Designing a nanobody against the mitomycin resistance protein

A tryptophan, with a second one right beside it, is the landmark of this site on the bacterial mitomycin resistance protein. Its broad ring offers a nonpolar surface, while prolines, a histidine and several positively charged side chains help make up the rest of the site. All structures and binding effects described here are computed, not measured.

The target sequence is: MRKHQRYIQGVVVRLTDIPNVGKRVARDLEIIGIKDPEMLKGKDPLDLYERVCTETRVKQDACLLDVFMAVVDYVNGAPARPWWYYTPERKRSYQLLDET

The starting nanobody is: EVQLVESGGGLVQPGGSLRLSCAASGFTISNYFMAWFRQAPGKEREGVSGIVSAGGITYYADSVKGRFTISSDNAKNTVYLQMNSLRPEDTAVYYCARGSDYGSYFSGGMDDYYWGKGTLVTVSS

Predicted structure:
Amino acid sequence: MRKHQRYIQGVVVRLTDIPNVGKRVARDLEIIGIKDPEMLKGKDPLDLYERVCTETRVKQDACLLDVFMAVVDYVNGAPARPWWYYTPERKRSYQLLDET
Amino acid sequence: EVQLVESGGGLVQPGGSLRLSCAASGFTISNYFMAWFRQAPGKEREGVSGIVSAGGITYYADSVKGRFTISSDNAKNTVYLQMNSLRPEDTAVYYCARGSDYGSYFSGGMDDYYWGKGTLVTVSS
Repeated sequence: MRKHQRYIQGVVVRLTDIPNVGKRVARDLEIIGIKDPEMLKGKDPLDLYERVCTETRVKQDACLLDVFMAVVDYVNGAPARPWWYYTPERKRSYQLLDET
Repeated sequence: EVQLVESGGGLVQPGGSLRLSCAASGFTISNYFMAWFRQAPGKEREGVSGIVSAGGITYYADSVKGRFTISSDNAKNTVYLQMNSLRPEDTAVYYCARGSDYGSYFSGGMDDYYWGKGTLVTVSS
């Protein structure tokens, strides 16, 4: 099944089957111990973002938090959406520019 | 070689309309997530609308829903953004962007997009 069809149908087996998750984001999730999509249910996107920053010792770009917001929403049953759909909510809910 | 050429920008009064075009070459738009972003002076680039033309699925930022319509003509390998009820806050350089391979897969951040040169839209009385 192509990634396109999997996104539309909501069928997810591997991390890279999740919309917005390519090889780079999948590596970030694996670094923090997230190996499959089921492990993302109920997770806090900010906690995921902060854990990646800690484990990599790099303050990650704020759009990674947008990606985690999209990913967590999706695995919890929301429709697939591009990460940039979440940017306004991220700015309202989290203030990353002057943090950590 | 991959190219994205935007056109259709210009000066328009509030309440007016413009139609932007993005002519793509070097790849087939139905194999990618295609999007419009915009960047106002002094602000970060932001996503506006996106399309998965293979499935006819469209996405909009909340700030433009009901006013902007994204579409594609796969035979012309071109993506369009119809912008109606324009407001001064829509003033920006609008960029056409190609997302990651395989169409519907959305890019995993700003650096995963392939960018056009942009076209300026000014909404002013």

Residues are numbered sequentially along each chain, without an antibody numbering scheme. The target's tryptophans are W83 and W84, and the binder initially meets them with F33 in CDR1, F37 in the framework, and M110 and Y113 in CDR3. Binder F106 lies against the target loops carrying P19 and P82, while binder D112 and E44 form salt bridges with target R24 and K91, respectively. Every substitution is in the binder, and each mutant is built from and compared with the best design so far, the incumbent.

What does I57Y+Y102D+Y105D do? It is computed to be favorable and becomes the incumbent. In CDR2, the larger Y57 keeps isoleucine's contact with target I8 and also reaches H4. In CDR3, D105 hydrogen-bonds to target Y7 and sits against K3 and H4, while D102 grazes the target's G22 to R24 stretch, where tyrosine had no lasting contact. Acidic side chains plausibly suit this basic neighborhood, though no single substitution can take the credit.

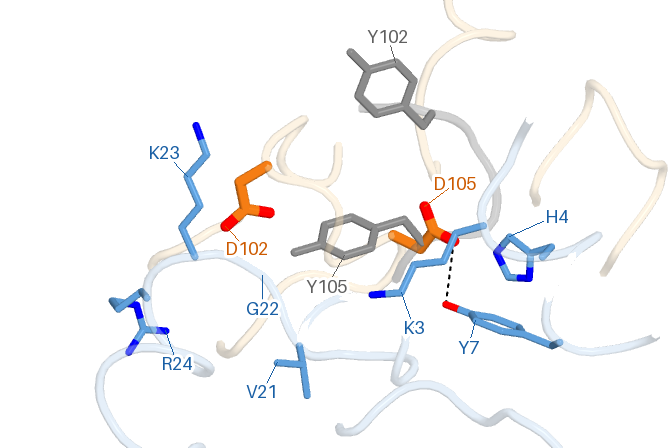
Y105D and Y102D near target K3, H4, Y7 and R24, with old side chains gray, new ones orange and target residues blue. In every panel, a dashed line is a polar contact in that particular model; the text counts only contacts that most of the models share.

How does S107D+D112N fare? This CDR3 pair is computed to be strongly unfavorable. D107 keeps the backbone hydrogen bond to target W83, but neutral N112 gives up the salt bridge to target R24. Binder D111 takes over that bridge, and binder F33 and Y113 lose their contacts with target W84, so moving the charge may disturb the fit around the tryptophans.

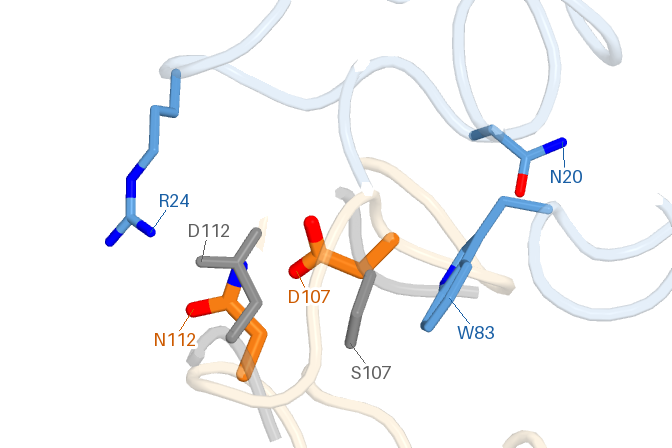
S107D and D112N with target N20, R24 and W83.

What about F33L+F106Y? The result is computed to be strongly unfavorable. L33 still touches target P82 and W84, but the pose shifts, and Y106 leaves the proline loops for target R24, V25, Q60 and L64. The salt bridge from binder D112 to target R24 is also lost.

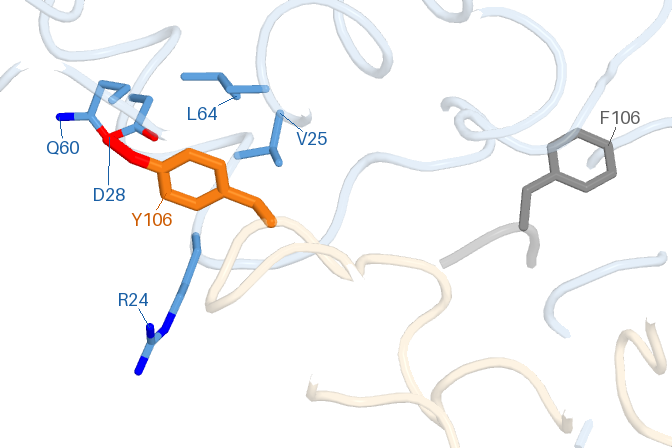
F106Y with target R24, V25, Q60 and L64, the old binder overlaid on the new pose.

What follows from G108A+G109V+Y113I? These CDR3 substitutions are computed to be unfavorable. Y113 lay against target W83 and hydrogen-bonded to W84, whereas isoleucine, with neither ring nor hydroxyl, does neither. A108 loses glycine's backbone hydrogen bond to target R24, although V109 now touches that arginine.

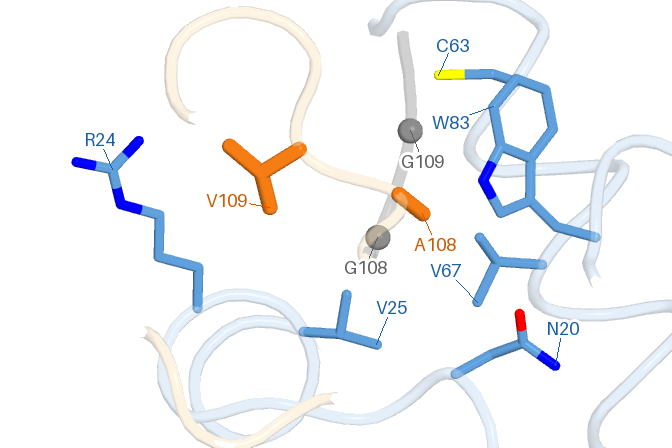
G108A and G109V with target R24, C63, V67 and W83.

And Y59R+G109V? It is computed to be strongly unfavorable, and the mutant cannot be placed reliably on the target. In the incumbent, Y59 of CDR2 hydrogen-bonds to target H4 and rests against P82. Arginine may be a poor substitute near a basic surface, but there are no trustworthy new contacts to check, and V109 may contribute.

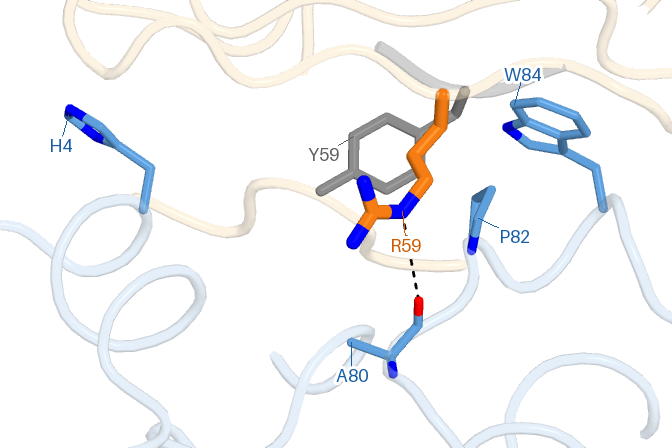
Y59R with target H4, A80, P82 and W84.

How does N31S+F33A, in CDR1, compare? The pair is computed to be unfavorable. S31 gains a backbone hydrogen bond to target R2, but alanine loses the contacts that F33 made with target P82 and W84. The pose shifts, and binder F106 slips away from target P19, N20 and A80, suggesting that the ring at 33 helps position the binder.

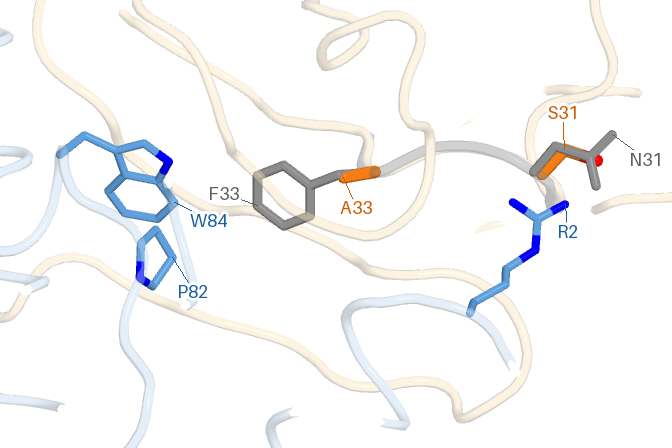
F33A and N31S with target R2, P82 and W84.

What happens with Y57A+G103L+G108R? The effect is computed to be strongly unfavorable. In a shifted pose, A57 no longer reaches target H4 or I8, and L103 loses glycine's backbone hydrogen bond to target K3. R108 touches target V25 but puts a positive charge beside R24, to which glycine had hydrogen-bonded. Repulsion probably adds to the cost of the lost contacts.

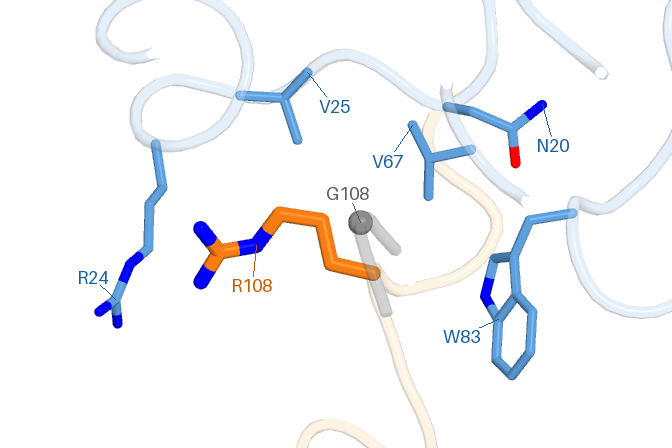
G108R with target N20, R24, V25 and W83.

Where does Y57L+Y59T+Y113M lead? Replacing these tyrosines is computed to be unfavorable. L57 moves to target Y7 and T59 touches target P82 and W84, but both let go of H4. M113 only brushes target W83 and lacks the hydrogen bond to W84. The replacements seem unable to match tyrosine's combination of broad surface and polar tip.

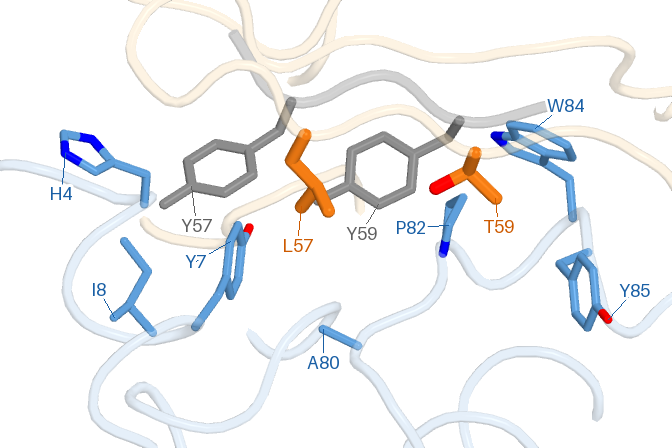
Y59T and Y57L with target H4, Y7, I8, P82 and W84.

What comes of A54I+G103Q? This mutant is computed to be favorable and takes over as the incumbent. In CDR2, A54 only grazed target R2, while the larger isoleucine rests against H4. In CDR3, glycine bonded to target K3 through its own backbone; glutamine lies along K3 and hydrogen-bonds to the lysine's backbone. Binder N31 also gains a backbone hydrogen bond to target R2. Together, the changes appear to improve the fit to the target's N-terminal segment.

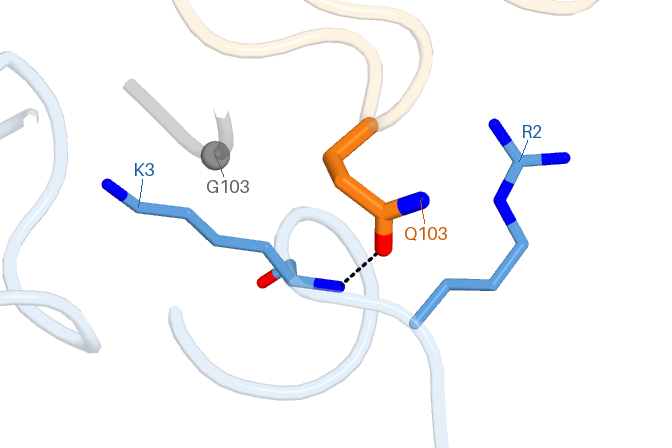
G103Q with target R2 and K3, the old binder overlaid on the new pose.

How about V52Y+D102Q+S104I? It is computed to be strongly unfavorable. Y52 in CDR2 touches target H4, as valine did, but Q102 loses the backbone hydrogen bond to target R2. I104 trades serine's contacts with target H4 and Y7 for G22, and binder D105 no longer nestles against target K3. CDR3 seems to loosen its hold on the N-terminal segment.

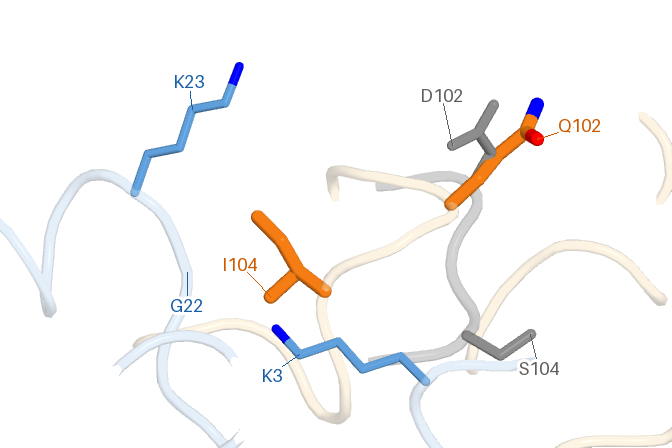
S104I and D102Q with target K3, G22 and K23, the old binder overlaid on the new pose.

What is the effect of F106G+S107L? The combination is computed to be strongly unfavorable. F106 was seated among target Y7, P19, N20 and A80 to P82, and glycine keeps none of those contacts. Position 107 moves from target N20 to G22. Losing the ring is the likeliest cause, although the substitutions are not separated.

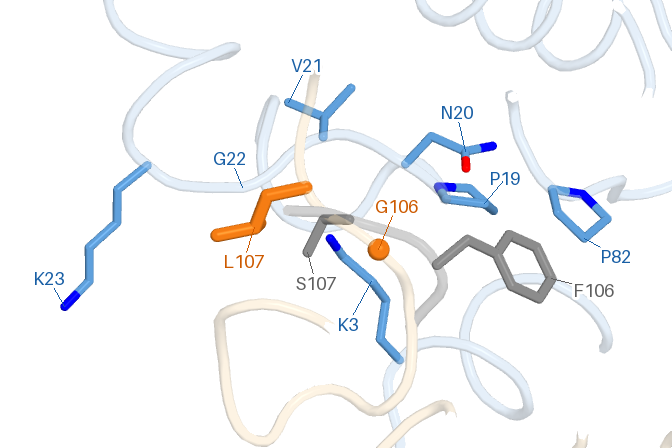
F106G and S107L with target P19, N20, G22 and P82.

How do the leucines of F33L+F106L perform? They are computed to be strongly unfavorable. L106 stays in much the same place but loses target P19 and the backbone hydrogen bond to W83, while L33 disengages from target P82 and W84. Being hydrophobic may not be enough here, since flat aromatic rings stack particularly well against proline.

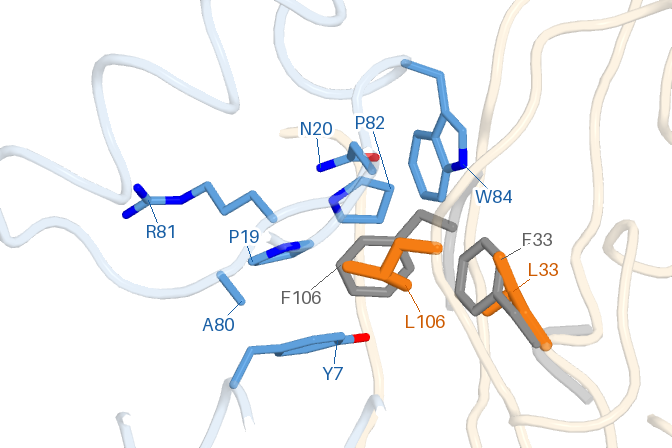
F106L and F33L with target Y7, P19, P82 and W84.

What does N31Q+D102W+Q103E bring? The outcome is computed to be strongly unfavorable. Positions 31 and 102 lose their backbone hydrogen bonds to target R2, although W102 leans against it. E103 only skims target K3 and R6. Its charge looks suitable, but glutamate lacks the amide that lets glutamine donate a hydrogen bond to the target backbone, which may explain part of the loss.

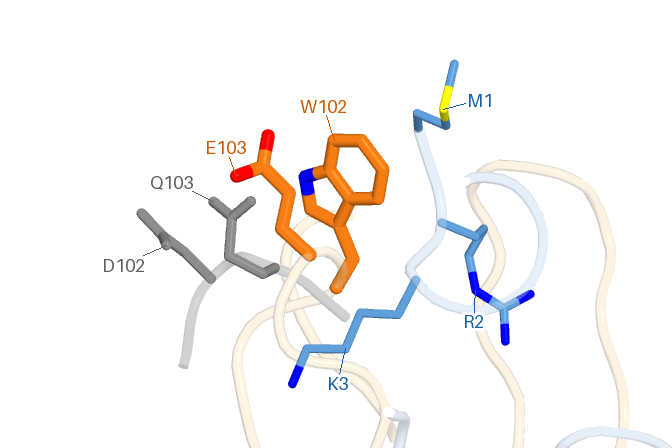
Q103E and D102W with target M1, R2 and K3.

How does N31S+S53I turn out? It is computed to be favorable, and the mutant becomes the incumbent. The contacts do not explain why: S31 loses the backbone hydrogen bond to target R2, and position 53 in CDR2 has no lasting target contact before or after. Since N31S is tolerated here, F33A looks the likelier culprit in their earlier pairing, though the backgrounds differ.

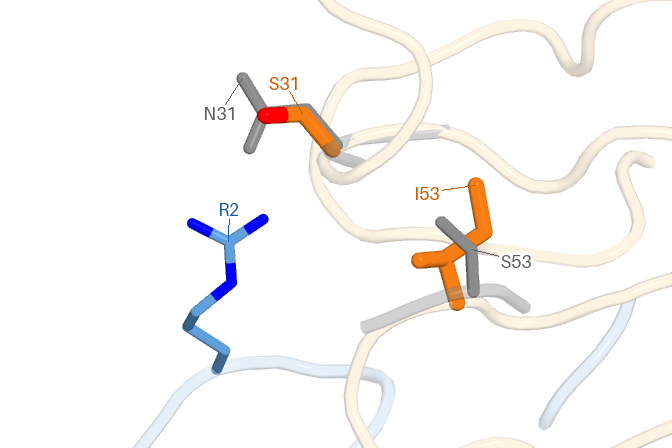
N31S and S53I with target R2.

What about S31T+Y57G+Y59G? This set is computed to be strongly unfavorable, with no dependable pose to inspect. The glycines remove the rings that met target I8 and P82 and may make CDR2 more flexible. That seems a likelier cause than the small change at 31, but it remains an inference.

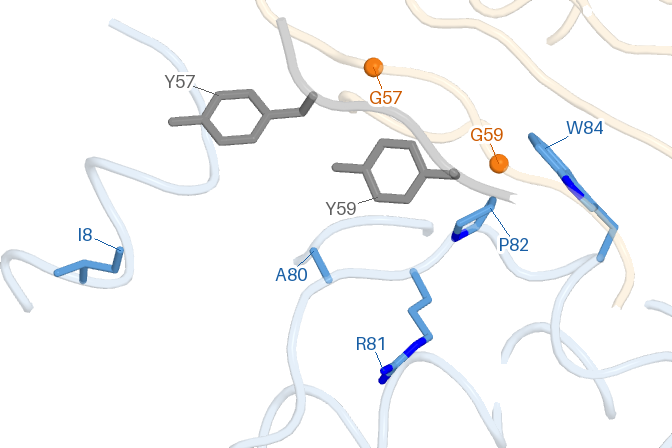
Y59G and Y57G with target I8, R81, P82 and W84.

How does F106Y+G109A fare? These substitutions are computed to be strongly unfavorable. This time Y106 stays among the proline loops and hydrogen-bonds to the backbone of target R81, while A109, like glycine, has only a glancing contact. Elsewhere, binder F33 loses target P82, binder I54 loses target H4, and binder Q103 loses its bond to target K3. Even a little added bulk may unsettle the wider fit.

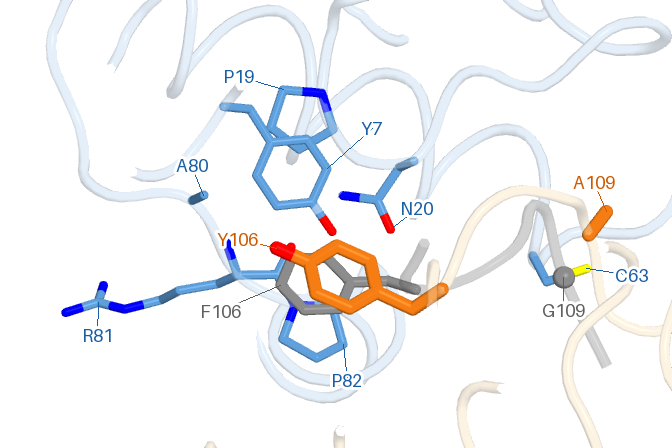
F106Y and G109A with target Y7, P19, C63, R81 and P82.

What happens with D102E+M110W? The pair is computed to be strongly unfavorable. E102 keeps the charge but loses the backbone hydrogen bond to target R2. W110 retains methionine's contact with target W83 and adds C63, yet binder F37 and F33 lose target W83 and W84, respectively. The bulky ring may crowd its neighbors away.

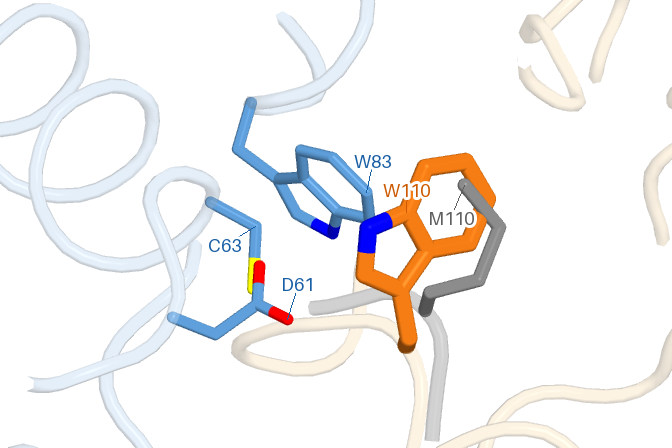
M110W with target D61, C63 and W83.

The best design overall carries N31S+S53I+A54I+I57Y+Y102D+G103Q+Y105D. It is computed to be far more favorable than the start, and its interface is predicted with confidence.

Its sequence is: EVQLVESGGGLVQPGGSLRLSCAASGFTISSYFMAWFRQAPGKEREGVSGIVIIGGYTYYADSVKGRFTISSDNAKNTVYLQMNSLRPEDTAVYYCARGSDDQSDFSGGMDDYYWGKGTLVTVSS

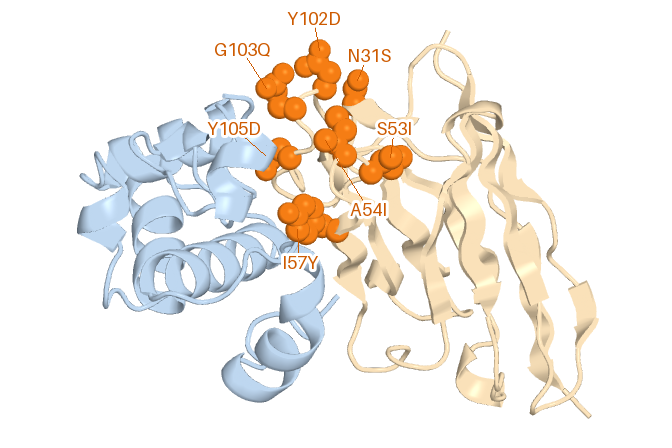
The whole final complex, with the target pale blue, the binder pale orange and side chains that differ from the start as orange spheres.

The predictions favor a binder with an aromatic core: F106 between the target's proline loops, F33 against target P82 and W84, and F37 and Y113, helped by the flexible M110, around the tryptophans. In CDR2, they favor tyrosines at 57 and 59 for target I8 and P82, and aliphatic side chains at 52 and 54 for target H4. Around this core they favor precisely placed polar groups, with binder D102, Q103, S104 and D105 along the target's N-terminal segment, and binder D112 and E44 paired with target R24 and K91.

They disfavor stripping away those aromatic rings, replacing F106 even with tyrosine or leucine, enlarging binder positions 108 to 110, moving the acid from 112, and placing a positive charge beside target R24. Because every mutant combines substitutions, these preferences are firmer as an overall pattern than as rules for any one position.